# Design review: a nanobody against an archaeal response regulatory domain-containing protein

Target sequence: MAKHHLSYVKMQPNNKKEHINVLFVDDDIDFLKSAKQCLKLHGDYDIESAFSVDEALEKMKKKETDVIVCDIEMPMKNGFEFLKSLRENKNNIPFIVFTVTEDKQKALRAFTLGANGFVGKAGDPETVFATLQRCIDKSVNSIEEYNHNNR

Starting nanobody (VHH) sequence: EVQLQASGGGFVQPGGSLRLSCAASGYTLSNYNVGWFRQAPGKEREFVSAIPSWSPSYTYYADSVKGRFTISRDNSKNTVYLQMNSLRAEDTATYYCAPILHGSLDNLAERVKYWGQGTQVTVSS

Co-folded model of the target and the binder:
Amino acid sequence: MAKHHLSYVKMQPNNKKEHINVLFVDDDIDFLKSAKQCLKLHGDYDIESAFSVDEALEKMKKKETDVIVCDIEMPMKNGFEFLKSLRENKNNIPFIVFTVTEDKQKALRAFTLGANGFVGKAGDPETVFATLQRCIDKSVNSIEEYNHNNR
Amino acid sequence: EVQLQASGGGFVQPGGSLRLSCAASGYTLSNYNVGWFRQAPGKEREFVSAIPSWSPSYTYYADSVKGRFTISRDNSKNTVYLQMNSLRAEDTATYYCAPILHGSLDNLAERVKYWGQGTQVTVSS
Repeated sequence: MAKHHLSYVKMQPNNKKEHINVLFVDDDIDFLKSAKQCLKLHGDYDIESAFSVDEALEKMKKKETDVIVCDIEMPMKNGFEFLKSLRENKNNIPFIVFTVTEDKQKALRAFTLGANGFVGKAGDPETVFATLQRCIDKSVNSIEEYNHNNR
Repeated sequence: EVQLQASGGGFVQPGGSLRLSCAASGYTLSNYNVGWFRQAPGKEREFVSAIPSWSPSYTYYADSVKGRFTISRDNSKNTVYLQMNSLRAEDTATYYCAPILHGSLDNLAERVKYWGQGTQVTVSS
């Protein structure tokens, strides 16, 4: 009986991962609490939080993470340094920068370092988190699609 | 396999214009960061331009083409374009488009598995 490799045949284009494990990294605890609540209203997400890059790395060892949503400006190691280290170690986990200001230079730097998305925190919360949801879903789905077709 | 196909090349005089197209079959290009690259005979493949999946406003250009080339995306046609204006002889090359999935722009050639045939642009009087 030939197995055509395909516990994931249903993961062809237009398939979506329905339960996404998000790691939300930000040094602002009150913001993290609010952001988790808002994001849960926009989709079926399992959300872990981390205050720092070091805590994020520890949580990634203990639980599967499908996408990282990370602030740039954090003490000790900033989000760009986190992203750069992940990519230097060939870790291709979807990484979305979520930051106070949509600065074009920061967005270009995030992109050149290998980010999968860049979302500003400022503005109407409904719009911000709908944009974040879309970025999460797109980045997870495109990686799943690529991995399926290149196995 | 993700297969992006470049088209629209041709022969043009210096100062002329061409528009290249990058299309994919079986994939939604709006989910991918897309880059244009070129290779002239005897030279290494070099980065030309890129457009992130999230914003048409955050486009990248190599210094050699900035101000003359414009990358854009039309999601309704599932196509990425490279509008090339004010063409010069040194723009003569085979042009390729490819997905940018991860890694820095410095290492893109190592991470692209499928370059495709490319499309020839020849700028000559």

The site on this archaeal protein was mostly helical. It included the target's Lys104 to Leu113 and Lys138 to Asn150 stretches, nearby loop residues such as Asn92, and a strand at Gly117 and Phe118. At the start, the binder's CDR2 lay around target Phe111, CDR1 reached Ser142 and Glu145, and CDR3 touched Asn92, Thr112 and Tyr146. Numbering runs sequentially along each chain and follows no antibody scheme.

All structures and binding outcomes were computed, and none was measured. A script chose each substitution and applied it to the incumbent, the best design up to that point.

## The binder loops along the target helices

The first candidate was p.Ser30Glu in CDR1, where the serine grazed target Lys138. It was predicted to preserve affinity, and the starting design remained the incumbent. The glutamate also made only marginal contact with Lys138, so the opposite charges apparently formed no useful salt bridge.

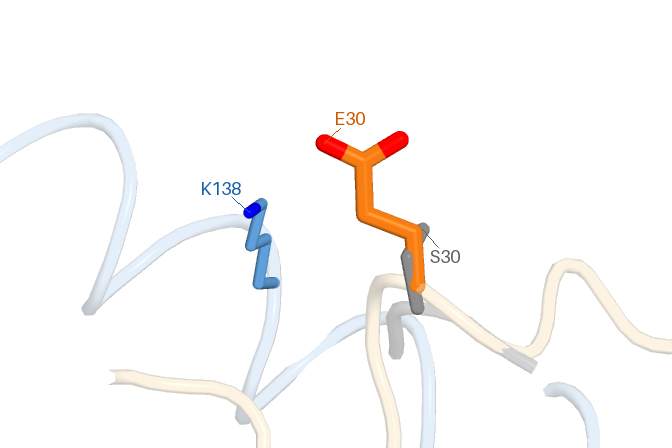
Close-up of p.Ser30Glu with target Lys138, showing the old side chain in gray, the new one in orange and the target in blue. These views use one predicted model apiece and draw its polar contacts as dashes; only those that persist from model to model count as bonds in the text.

In CDR2, p.Tyr58Lys replaced a ring that rested against target Lys104 and Ala107. With this substitution, the binder was expected to bind far worse, and it was dropped. No reliable pose emerged. Losing the aromatic surface and placing a positive charge near Lys104 were both plausible causes.

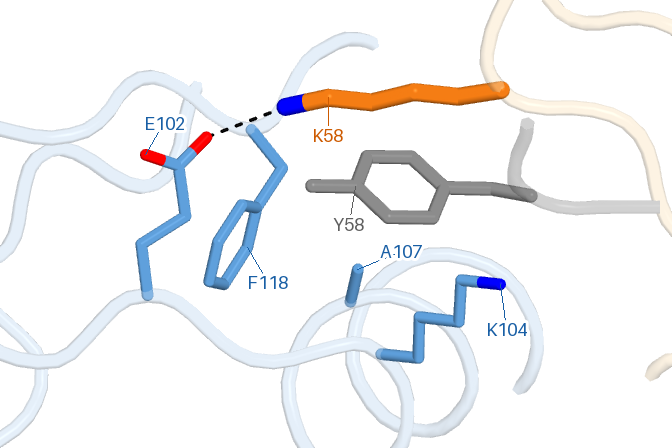
Binder p.Tyr58Lys with target Glu102, Lys104, Ala107 and Phe118.

Candidate p.Tyr32Lys changed a CDR1 tyrosine that lay against target Ser142 and hydrogen-bonded to Glu145. Its computed affinity was lower than the incumbent's, so the tyrosine stayed. The complex could not be modelled with confidence. Lysine could in principle pair with Glu145, but it probably could not replace a rigid ring that supplied both packing and a hydrogen bond.

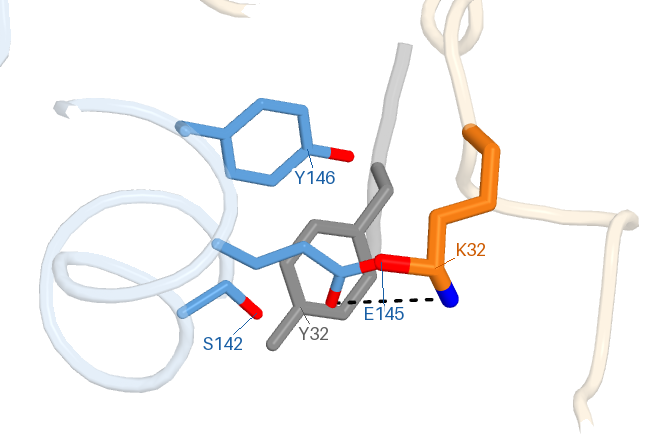
Binder p.Tyr32Lys with target Ser142, Glu145 and Tyr146.

In CDR3, p.Leu101Ile altered a leucine that sat against target Tyr146. Predicted binding improved, and this candidate became the incumbent. Isoleucine met the same tyrosine, so no new partner explained the gain. Its branch closer to the backbone may have fitted the ring better or steadied the loop.

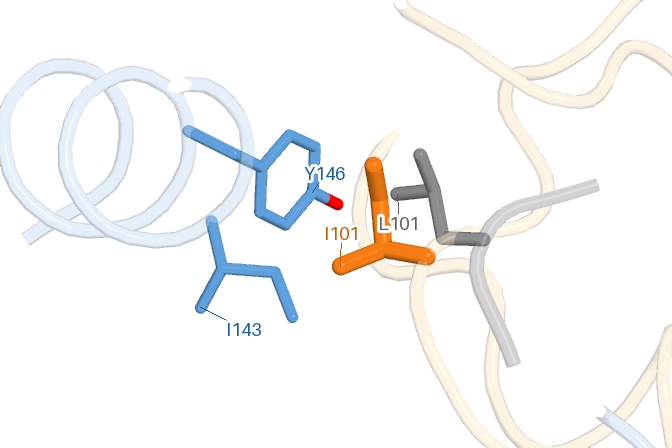
Binder p.Leu101Ile with target Ile143 and Tyr146.

Candidate p.Tyr58Arg returned to the CDR2 tyrosine beside target Lys104 and Ala107. Against the incumbent, it was predicted to bind far worse and was discarded. Again there was no dependable pose. Arginine and lysine faring alike suggested that a long, positively charged side chain was a poor substitute for the ring next to Lys104.

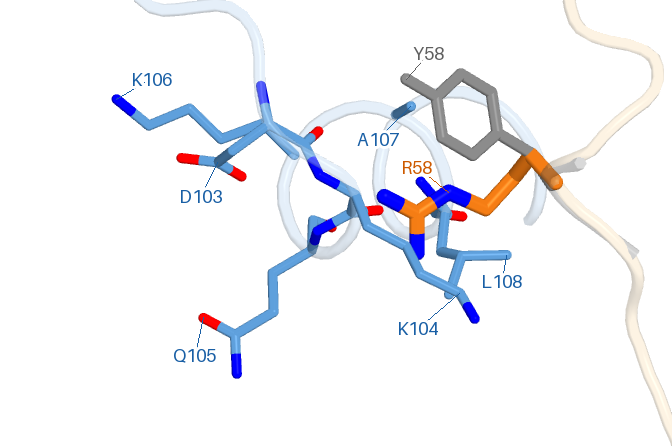
Binder p.Tyr58Arg laid onto the earlier design's pose, with target residues Asp103 through Leu108.

Candidate p.Ser30Arg changed the CDR1 serine whose backbone, in the incumbent, hydrogen-bonded to target Lys138. It was computed to be strongly affinity-lowering and was not kept. The binder could not be placed reliably. Since glutamate had been tolerated here, repulsion from Lys138 or arginine's greater bulk seemed likelier than a need for serine itself.

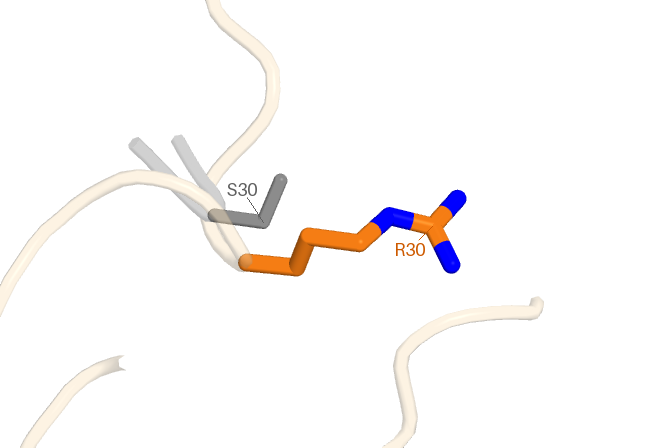
Binder p.Ser30Arg, with no target residue near enough to be drawn.

## CDR3 and the edge of the interface

Candidate p.Ser104Gly removed a CDR3 side chain that only brushed target Thr112 and Leu113. With this change, the binder was expected to bind better, and it became the incumbent, carrying Ile101 as well. The glycine lightly touched target Arg87, Thr112, Leu113 and Gly114, while binder His102 gained a hydrogen bond to target Tyr146. Glycine permits backbone angles that other residues disfavor, which may have let the loop settle more comfortably.

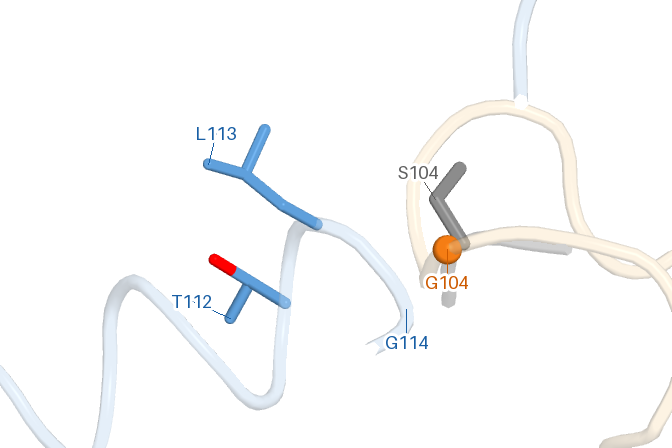
Binder p.Ser104Gly with target Thr112, Leu113 and Gly114.

Further along CDR3, p.Leu108Ala shortened a binder leucine that had no consistent contact with the target. Predicted affinity was higher than the incumbent's, and the substitution was carried forward with the earlier two. Alanine found no partner either, and hydrogen bonds were lost from binder Asn33 to the target's Ala115 backbone and from binder His102 to target Tyr146. The contacts did not explain the gain, though an indirect effect on loop shape was possible.

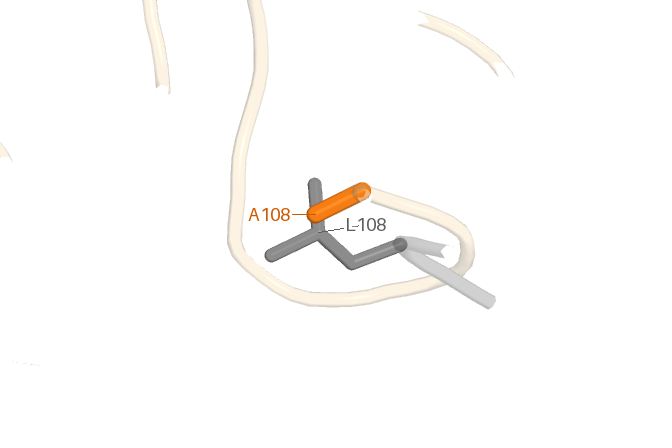
Binder p.Leu108Ala, with no target residue within drawing range.

Candidate p.Arg111Tyr replaced a CDR3 arginine that also lacked a regular partner on the target. Modelled binding was essentially unchanged, and the incumbent stood. The tyrosine did reach target Asn92, but resting a ring on this polar loop residue apparently added little.

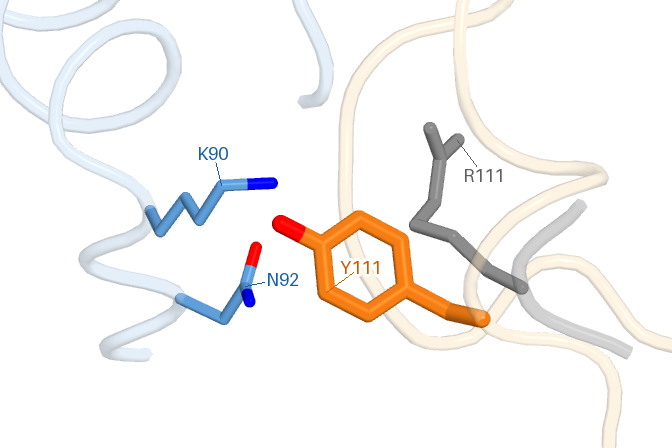
Binder p.Arg111Tyr with target Lys90 and Asn92.

Candidate p.Ala109Val enlarged a CDR3 alanine that made no lasting target contact. It was predicted to bind about as well as the incumbent and was not adopted. Valine likewise stayed off the target, which probably explained why the extra bulk mattered so little.

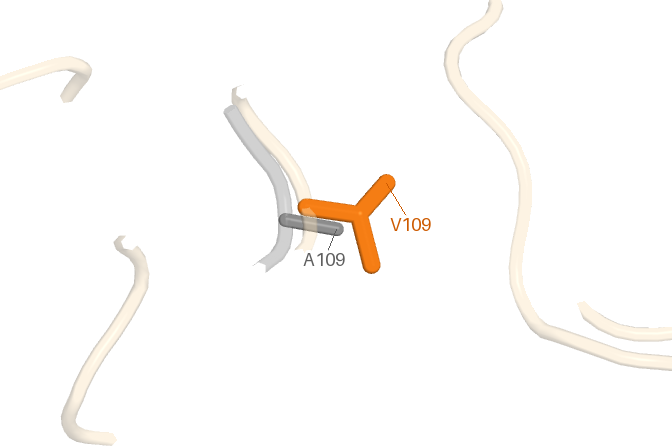
Binder p.Ala109Val, with no target residue close enough to show.

## The CDR1 and CDR2 flanks

Candidate p.Tyr58Gly removed the CDR2 ring, which now lay across target Lys104, Ala107 and Leu108. It was predicted to be affinity-lowering, so the tyrosine was retained. Glycine only grazed target Leu108 and Phe111, and binder Tyr60 moved its packing from Phe111 to that leucine. A loss without any added charge suggested that the ring itself contributed, and the larger losses with lysine and arginine pointed to a further penalty for positive charge.

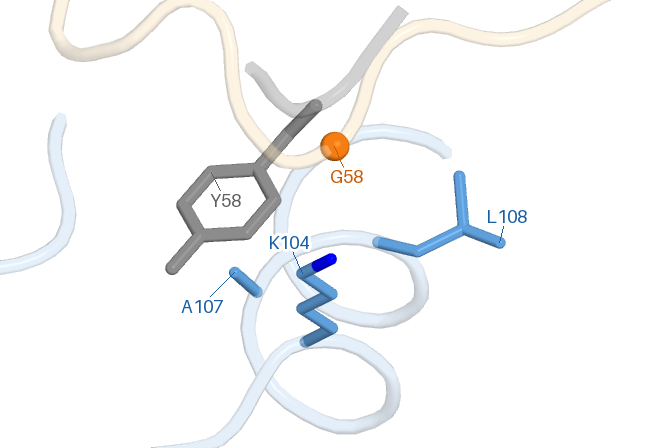
Binder p.Tyr58Gly with target Lys104, Ala107 and Leu108.

In CDR1, p.Asn31Ser shortened an asparagine that leaned on target Lys138. With this substitution, the binder was expected to bind about equally well, and the incumbent was kept. Serine made only glancing contact with target Lys138 and Ser142, and binder Val2 came away from target Asn149. Neither weakened contact seemed to contribute much.

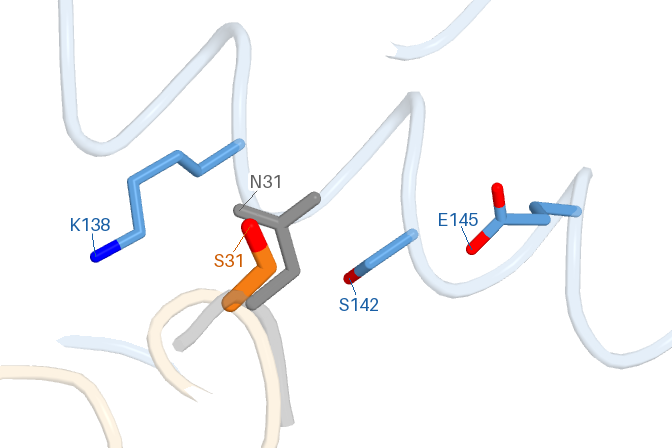
Binder p.Asn31Ser with target Lys138, Ser142 and Glu145.

Candidate p.Ser55Asp put a negative charge at a CDR2 position where serine had no stable contact with the target. Computed affinity was similar to the incumbent's, and the substitution was left out. Aspartate engaged nothing on the target either, so its charge was presumably accommodated by solvent.

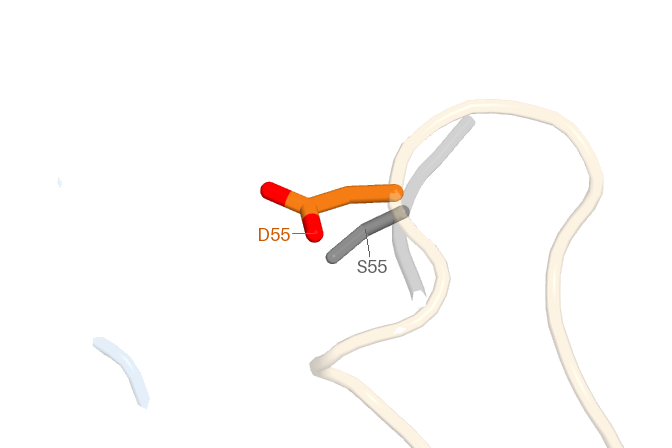
Binder p.Ser55Asp, with no target residue near enough to appear.

## Around target Phe111

Candidate p.Leu105Tyr changed a CDR3 leucine that nestled against target Phe111 and Thr112 and shared a backbone-to-backbone hydrogen bond with Thr112. Predicted binding was severely impaired, and the leucine stayed. Tyrosine still touched both residues, but that hydrogen bond was gone, as was the one from the binder's Gly103 backbone to target Asn92. The larger ring probably pushed the loop out of position.

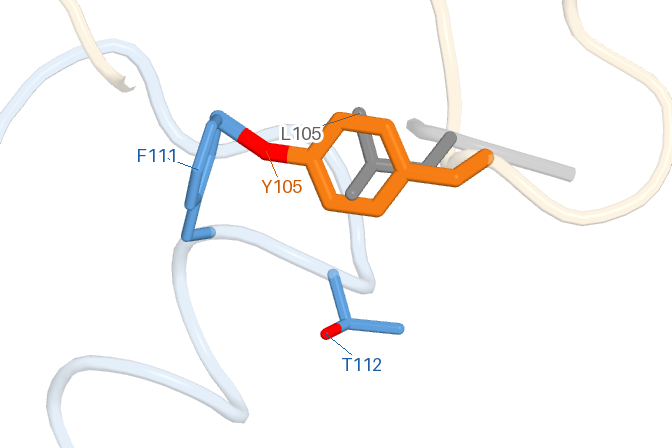
Binder p.Leu105Tyr with target Phe111 and Thr112.

In CDR2, p.Ala50Val added two methyl groups to an alanine in contact with target Phe111. Relative to the incumbent, it was modelled to bind far worse and was rejected. Valine kept the contact, but the pose shifted. Binder Tyr60 and Leu105 both left Phe111, and binder Gly103 lost its bond to target Asn92, although the binder's Ile101 backbone gained one to target Asn116. There appeared to be too little room here for a branched side chain.

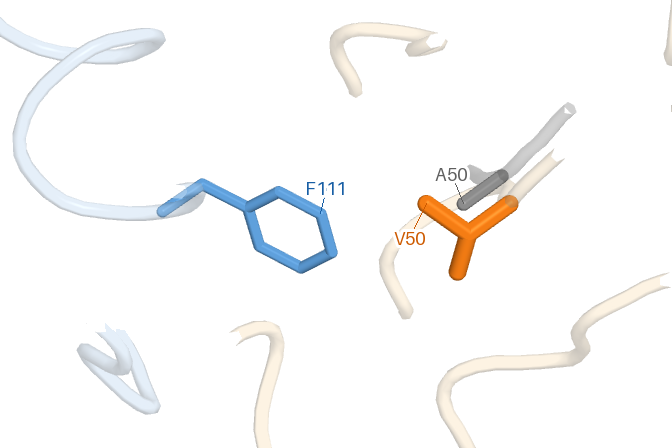
Binder p.Ala50Val with target Phe111.

## CDR3 between target Asn92 and Tyr146

Candidate p.Gly103Ala added a methyl group to the CDR3 glycine whose backbone hydrogen-bonded to target Asn92. It was computed to lower affinity and was not carried forward. Alanine lost that bond and only skimmed target Arg87, Leu113 and Gly114, while binder Tyr114 parted from target Asn150. Binder His102 gained hydrogen bonds to target Arg87 and the Asn92 backbone, plus contact with Pro94. The loop seemed to have rearranged in a way that these new contacts did not repay.

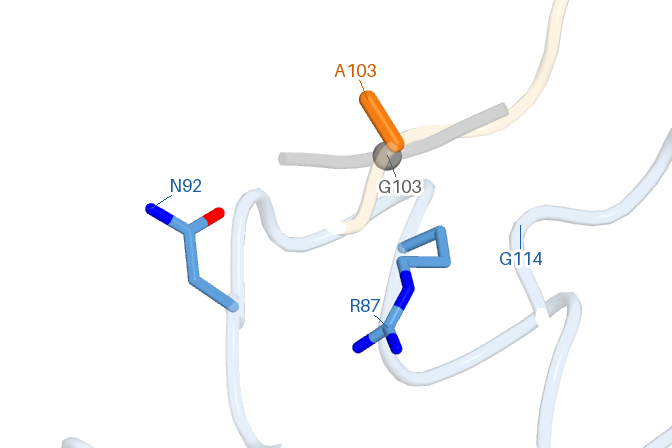
Binder p.Gly103Ala with target Arg87, Asn92 and Gly114.

Near the start of CDR3, p.Pro99Asn replaced a proline lying against target Tyr146. With this change, the binder was expected to bind worse, so the proline remained. Asparagine still met Tyr146, and contacts alone did not account for the loss. Proline's nonpolar ring may have suited the tyrosine better, or its rigidity may have supported the loop.

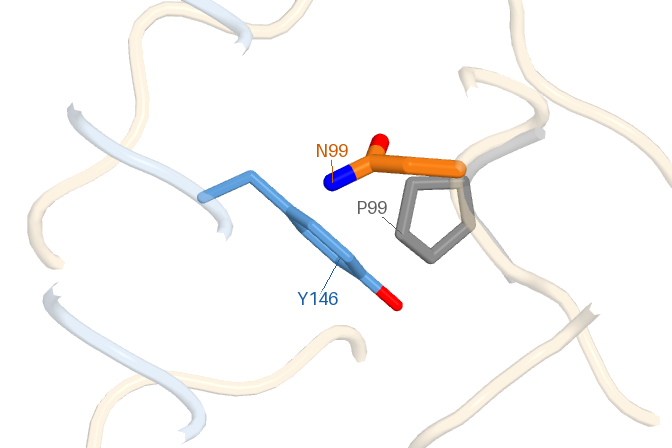
Binder p.Pro99Asn with target Tyr146.

Candidate p.Ile101Gly removed the CDR3 isoleucine side chain that also rested on target Tyr146. Predicted affinity fell below the incumbent's, and isoleucine was kept. Glycine had no persistent target contact, and binder Gly103 lost its bond to target Asn92. Binder Tyr32 picked up contact with Tyr146, and new hydrogen bonds joined binder Trp54 to the target's Ala115 backbone and the binder's His102 backbone to target Arg87. These apparently could not replace hydrophobic packing from position 101.

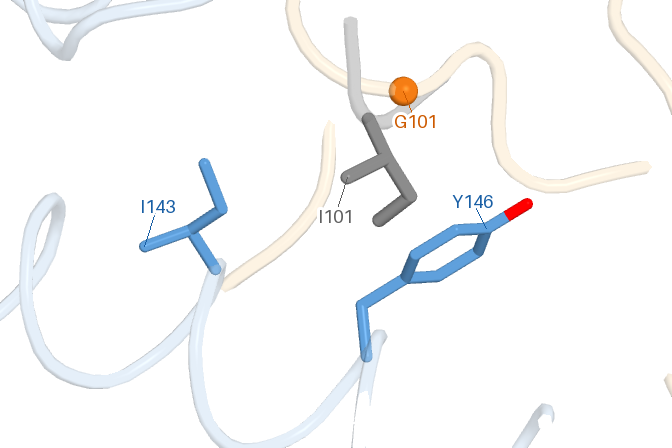
Binder p.Ile101Gly with target Ile143 and Tyr146.

## The whole interface

The best design was p.Leu101Ile/p.Ser104Gly/p.Leu108Ala, with all its substitutions in CDR3. It was predicted to bind far better than the starting nanobody, although its interface was modelled with only moderate confidence.

Final nanobody sequence: EVQLQASGGGFVQPGGSLRLSCAASGYTLSNYNVGWFRQAPGKEREFVSAIPSWSPSYTYYADSVKGRFTISRDNSKNTVYLQMNSLRAEDTATYYCAPIIHGGLDNAAERVKYWGQGTQVTVSS

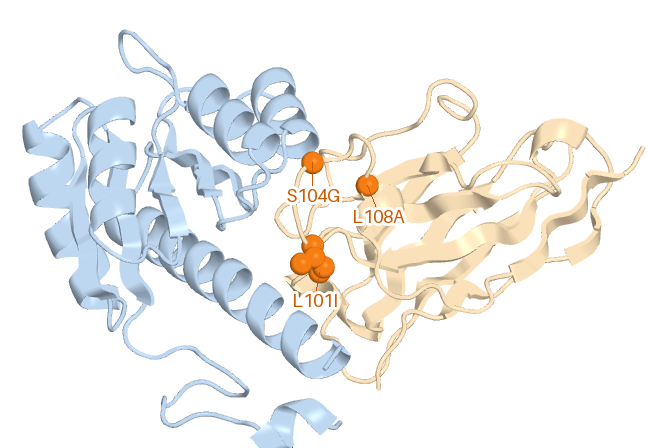
The whole final complex, with the target in pale blue, the binder in pale orange and the side chains that differ from the start as orange spheres.

The predictions favored a close fit around two aromatic target residues. Phe111 was surrounded by binder Asn33, Ala50, Pro52, Trp54, Tyr60 and Leu105. Only positions 50 and 105 were varied, and they favored a small alanine and an aliphatic leucine over larger replacements. Target Tyr146 was best served by nonpolar side chains, with proline at binder position 99 and isoleucine at 101.

On the flanks, the models favored tyrosines at binder positions 32 and 58. In CDR3 they favored glycines at 103 and 104, backbone hydrogen bonds to target Asn92 and Thr112, and, for unclear reasons, alanine at binder position 108. The substitutions tried at binder positions 31, 55, 109 and 111 made little predicted difference, as did glutamate at 30. The changes to avoid, by these predictions, were positive charge at binder positions 30, 32 and 58, added bulk at 50, 103 and 105, and loss of the packing side chains at 58, 99 and 101.